# Side-chain replacements in a nanobody modelled against a Nocardia DUF7683 protein

The target was a DUF7683 domain-containing protein from Nocardia, possibly represented here by a single domain. The site combined residues from its strands and loops, with exposed aromatic side chains among polar and acidic ones.

Target sequence: MRLVVTVFDNASAGLVEEVDVTAVGHESAAELLGVPFENLVYVQPLNSEQVSEISRRTGIALTVDTDKRSYFLEGQAEFPGETWPPVDADE

Starting nanobody: DVQLVESGGGVVQPGGSLRLSCVASGYLGSFHLVGWYRQAPGKEREKVAHIFLNGATYYADSAKGRFTISRDESKNTVYLQMNSLRPEDTAAYYCRAISLRLRREYWGQGTLVTVSS

Numbering runs sequentially along each chain, not by an antibody scheme. All structures and effects on binding were computed from predicted complexes, and none was measured.

Initially, binder H32 (CDR1) and F52 (CDR2) both lay against target F8 and F72, while L100 (CDR3) touched target F8 and E74. Each variant was built on, and compared with, the best design so far, termed the current lead.

## CDR3 and the loops facing target Y42 and V43

S99N/R103K changed two CDR3 residues. Binder S99 had no stable contact, whereas R103 formed a salt bridge with target E18, hydrogen-bonded to Q76 and lay against W84. Computationally, the variant bound favorably compared with the starting design, and it became the current lead. N99 only grazed target V43 and K103 had no lasting partner, but the binder shifted, giving G29 a backbone hydrogen bond with V43. This repositioning may have outweighed the lost arginine contacts.

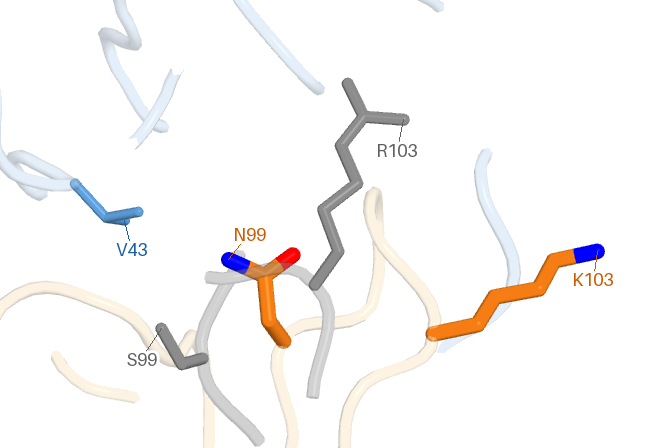
R103K and S99N near target V43, with the old binder laid onto the new pose, old side chains gray, new ones orange and target residues blue. Each close-up shows one of several predicted models, with close polar atoms joined by dashes; a bond that most other predictions lack is treated as absent in the text.

G29P/Y58H replaced the glycine making that backbone bond and a CDR2 tyrosine resting on target A11. The pair was predicted to leave binding about as it was and was not retained. P29 kept the bond, presumably through its carbonyl since proline lacks an amide hydrogen, and added contact with target Y42. H58 still reached A11.

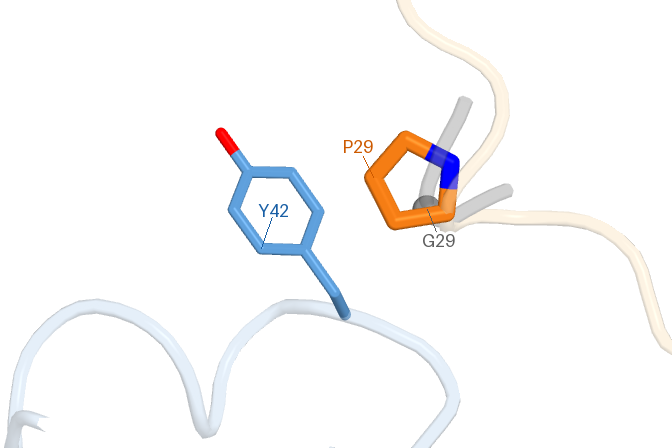
G29P beside target Y42.

G29L/L53R/Y106H altered the same glycine, a CDR2 leucine lightly touching target V43, P45 and F72, and a CDR3 tyrosine without stable contacts. The variant was expected to bind far more weakly than the current lead and was discarded. No reliable complex emerged, so contacts could not identify the cause.

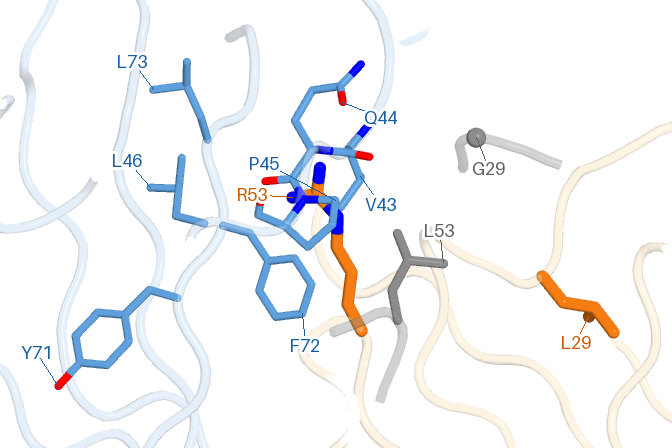
L53R and G29L laid onto the earlier pose, near target V43, P45 and F72.

## Around target F8 and F72

In A56L/L100N, the binder's original alanine had skimmed target N10 and S70, and its leucine had rested on F8 and A13. These replacements were expected to lower affinity sharply and were dropped. L56 contacted target N10, while N100 touched F8 and hydrogen-bonded to E18. However, the binder moved, losing the G29 backbone bond and a salt bridge from its R101 to target E74. A polar amide may have suited the F8 surface poorly, although L56 could also have displaced the binder.

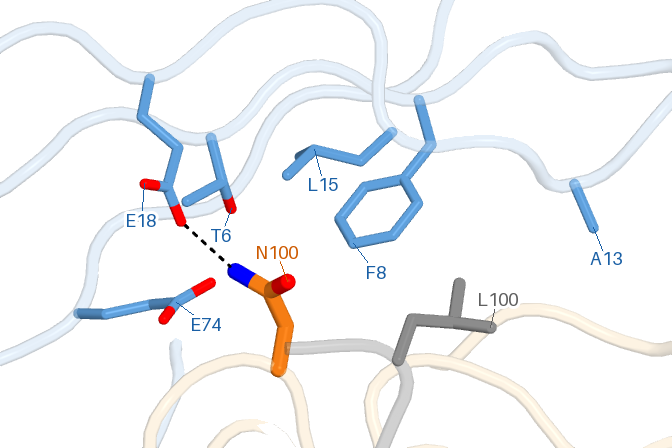
L100N among target F8, A13, L15 and E18.

H32Y/Y106R combined the non-contacting position 106 with binder H32, which lay against target F8, V43, F72 and E74 and hydrogen-bonded to E74. In simulations of the complex, the variant was predicted to bind less favorably, and the current lead stood. Y32 reproduced the histidine's contacts and R106 made none that lasted, leaving the decline unexplained.

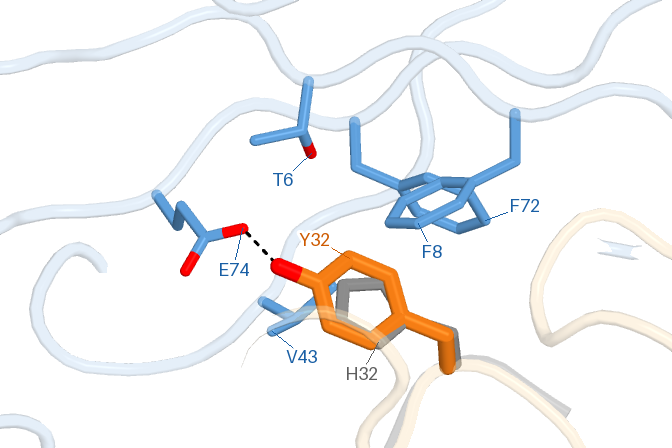
H32Y among target F8, V43, F72 and E74.

H32Y/N99S/K103R changed that histidine again while reverting binder N99, which grazed target V43, and K103, which had no stable partner. The variant was computed to bind very unfavorably compared with the current lead and was rejected. Y32 held only target F8 and F72, S99 had no lasting contact, and R103 lay on W84 without regaining its salt bridge. The pose shifted, losing the G29 backbone bond, the R101 salt bridge and the contact of L100 with target A13.

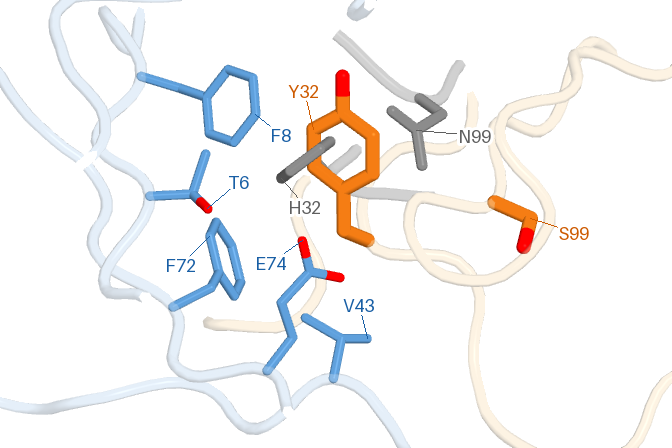
H32Y and N99S near target F8, V43, F72 and E74.

H32Y/N99S replaced the same closely packed histidine and lightly touching asparagine but left K103 in place. It was predicted to weaken binding and was set aside. Y32 touched target F8, V43 and F72 but not E74, S99 brushed W84, and a shifted pose again sacrificed those G29, R101 and L100 interactions. The decline was smaller than with K103R included, suggesting that lysine suited position 103 better than arginine in this background.

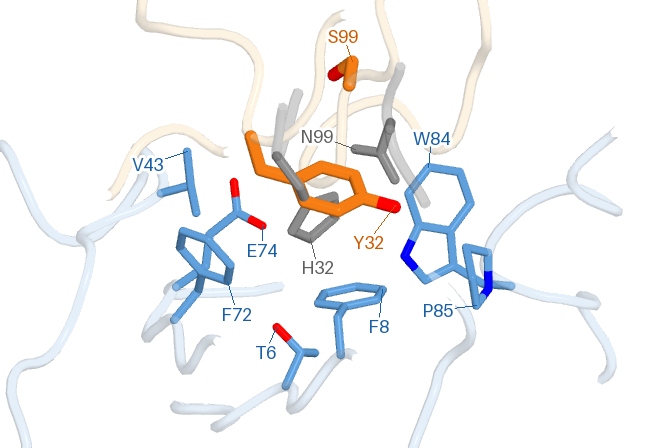
H32Y and N99S with target F8, V43, F72, E74 and W84.

## The margins of the site

S30N/V34T/E105D involved binder S30, in slight contact with target V43, and two residues without stable contacts. The variant was expected to bind about as tightly as the current lead and was not adopted. N30 settled against target Y42, while T34 and D105 remained unengaged, consistent with peripheral positions that tolerated modest changes.

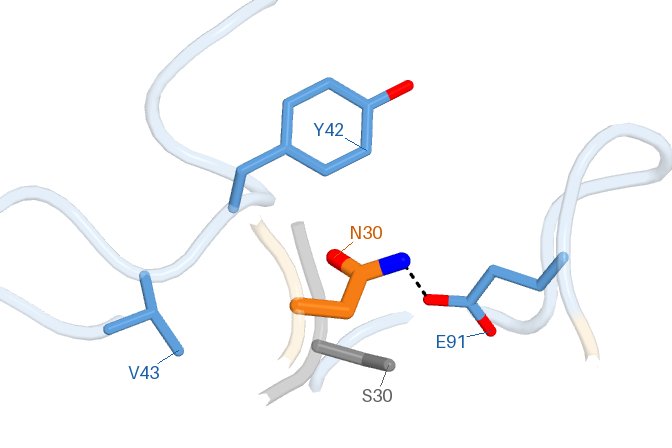
S30N near target Y42 and V43.

L33F/L53F enlarged two binder leucines, the first just reaching target A13 and the second skimming V43, P45 and F72. Predicted affinity remained intact, and the current lead was unchanged. F33 rested more fully on A13, but F53 only brushed P45 and F72. Extra aromatic bulk apparently offered little at these positions.

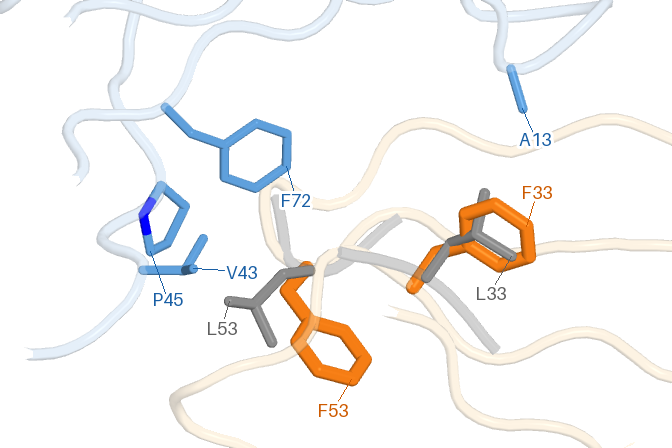
L53F and L33F near target A13, V43, P45 and F72.

## The flanks of the aromatic surface

L53R/R101I replaced that loosely placed CDR2 leucine and the CDR3 arginine that formed a salt bridge with target E74 and hydrogen-bonded to the G75 backbone. In simulations, the variant was predicted to bind more favorably, and it became the current lead. R53 hydrogen-bonded to the target V43 backbone and lay on P45, while I101 met T6, F8 and L15. Binder H32 lost its packing against target E74. Covering a nonpolar patch may have been worth more than an exposed salt bridge, though the two replacements were not separated. Arginine was evidently acceptable at 53, which pointed to G29L or Y106H in the earlier triple variant.

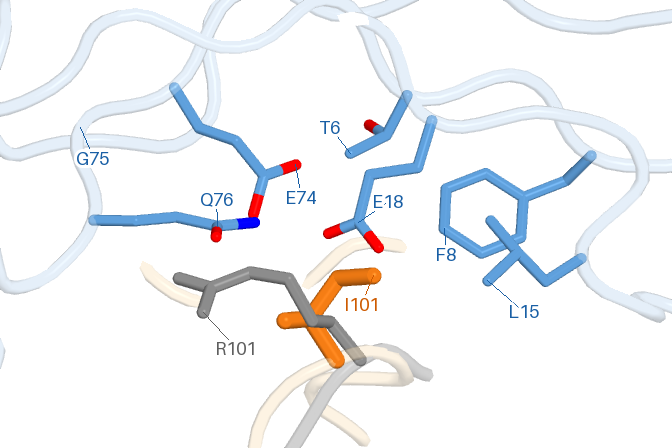
R101I with target T6, F8, L15, E74 and G75.

G29S/N54T/L102E changed binder G29, bonded to the target V43 backbone, N54, hydrogen-bonded to S70, and L102, which lay on W84 and P85. Computationally, the variant bound favorably compared with the current lead and replaced it. S29 kept the backbone bond and added target Y42. T54 kept the S70 bond and packed against P45, S70 and F72, plausibly because threonine offers both a hydroxyl and a methyl group. E102 had no stable contact. Elsewhere, binder H32 regained its packing on target E74 and A56 settled on N10, while Y27 left Y42 and R53 left P45.

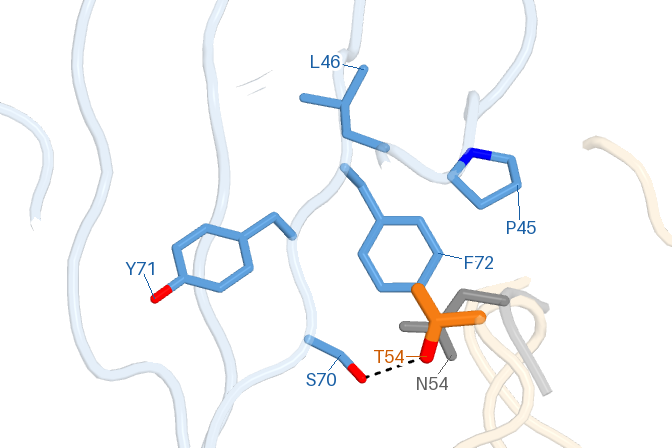
N54T beside target P45, S70 and F72.

## The centre of the interface and adjoining positions

H32V/F52H replaced the binder histidine spanning target F8, V43, F72 and E74, and the phenylalanine spanning F8, N10, A13, S70 and F72. The pair was predicted to weaken binding greatly and was discarded. No dependable pose was obtained. Valine could not have supplied the E74 hydrogen bond, and histidine offered a smaller, more polar ring, so either might have been responsible.

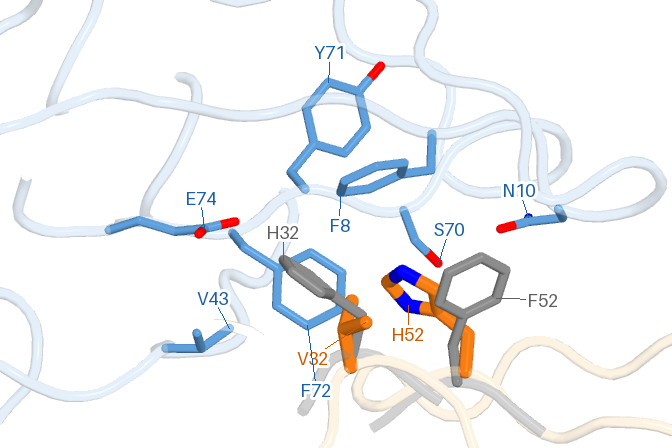
F52H and H32V laid onto the earlier pose, near target F8, N10, V43, F72 and E74.

F52Y/Y58H added a hydroxyl to that central phenylalanine and replaced the binder tyrosine on target A11. The variant was expected to bind far more weakly and was not kept. Its placement on the target was uncertain. Because Y58H had been tolerated earlier, F52Y was the likelier cause, perhaps because the site could not accommodate the hydroxyl.

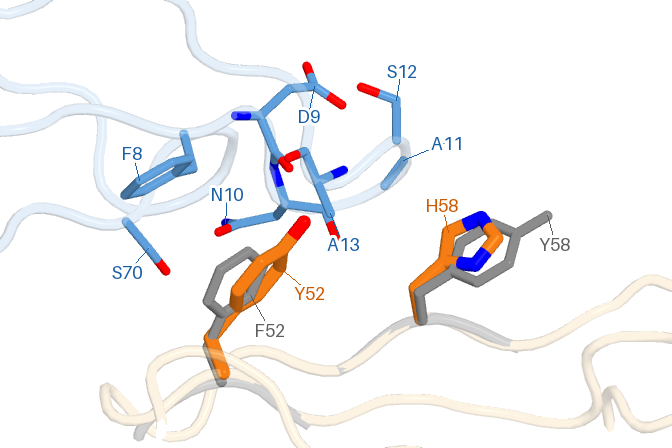
F52Y and Y58H laid onto the earlier pose, near target F8, N10, A11, A13 and S70.

H32N/N99Q exchanged the binder histidine bonded to target E74 and the asparagine grazing V43. These replacements were expected to lower affinity substantially, and the current lead stood. N32 retained only target F72, and Q99 had no stable partner. Binder S29 lost target Y42 and its V43 backbone bond, and L100 lost A13. Asparagine probably could not span the surface that the histidine ring had covered, although Q99 may have contributed.

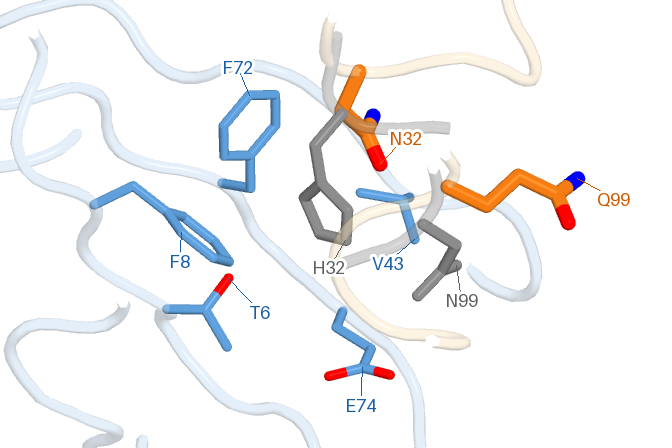
H32N and N99Q near target F8, V43, F72 and E74.

F31L/F52I/A56L altered binder F31, which brushed target V43, the central F52, and A56, which rested on N10. In simulations, the variant was predicted to bind much less favorably and was rejected. No credible pose was available to inspect. Loss of the flat ring at 52 was a plausible cause, but A56L had also featured in an earlier large decline.

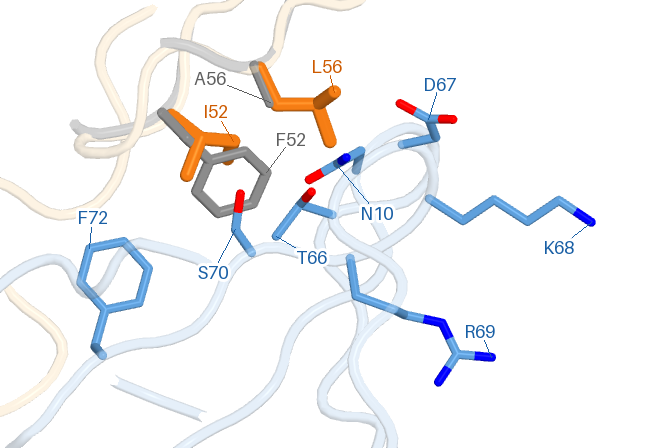
F52I and A56L laid onto the earlier pose, near target N10, S70 and F72.

S29G/Y58A trimmed the binder serine contacting target Y42 and the V43 backbone, and the tyrosine on A11. The variant was computed to bind comparably to the current lead, which was retained. G29 preserved the backbone bond and A58 still touched A11. Binder Y27 returned to target Y42, while H32 lost its packing on E74. Neither removed side chain appeared essential.

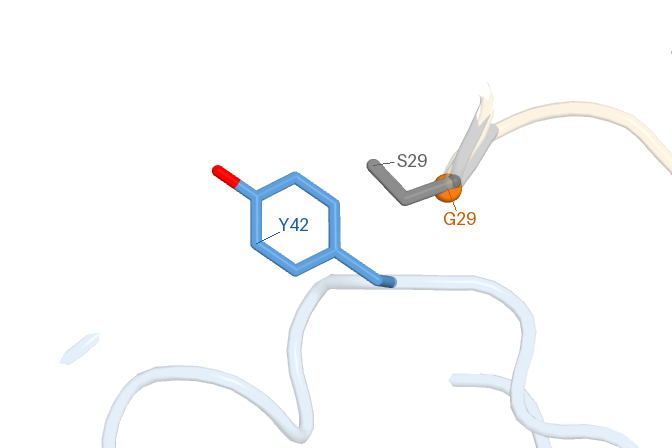
S29G beside target Y42.

## What the target favored

The best design overall carried G29S/L53R/N54T/S99N/R101I/L102E/R103K. It was predicted to bind far better than the starting nanobody, with a confidently modelled interface.

Final sequence: DVQLVESGGGVVQPGGSLRLSCVASGYLSSFHLVGWYRQAPGKEREKVAHIFRTGATYYADSAKGRFTISRDESKNTVYLQMNSLRPEDTAAYYCRAINLIEKREYWGQGTLVTVSS

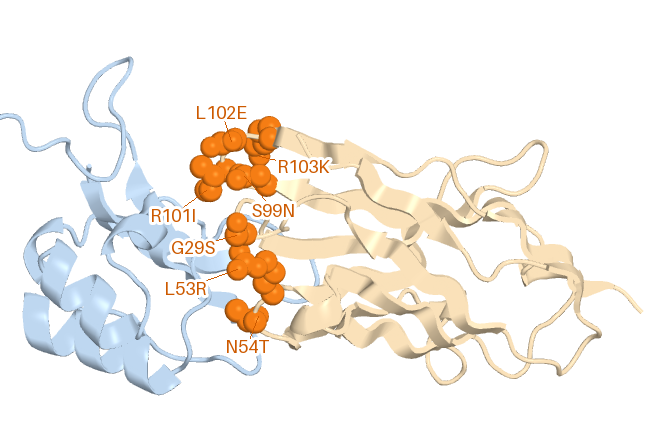
The final complex, with the target pale blue, the binder pale orange and side chains differing from the start as orange spheres.

The predictions favored covering target F8 and F72 with histidine at binder position 32, hydrogen-bonded to target E74, and phenylalanine at 52. Every variant altering either fared worse, though always alongside other replacements. Aliphatic side chains at 100 and 101 extended this coverage to target A13, T6 and L15. Around that centre, the preferred design had threonine at 54 bonding to target S70, arginine at 53 reaching the V43 backbone, and a backbone bond from position 29 to V43, which glycine, serine and proline all supported. It also kept N99 and K103, despite their scant direct contact.

Binder positions 30, 33 and 58 were permissive, and the salt bridges to target E18 and E74 appeared dispensable. The predictions argued chiefly against changing the rings at 32 and 52 and, less certainly, against leucine at 29 or 56 and a polar residue at 100.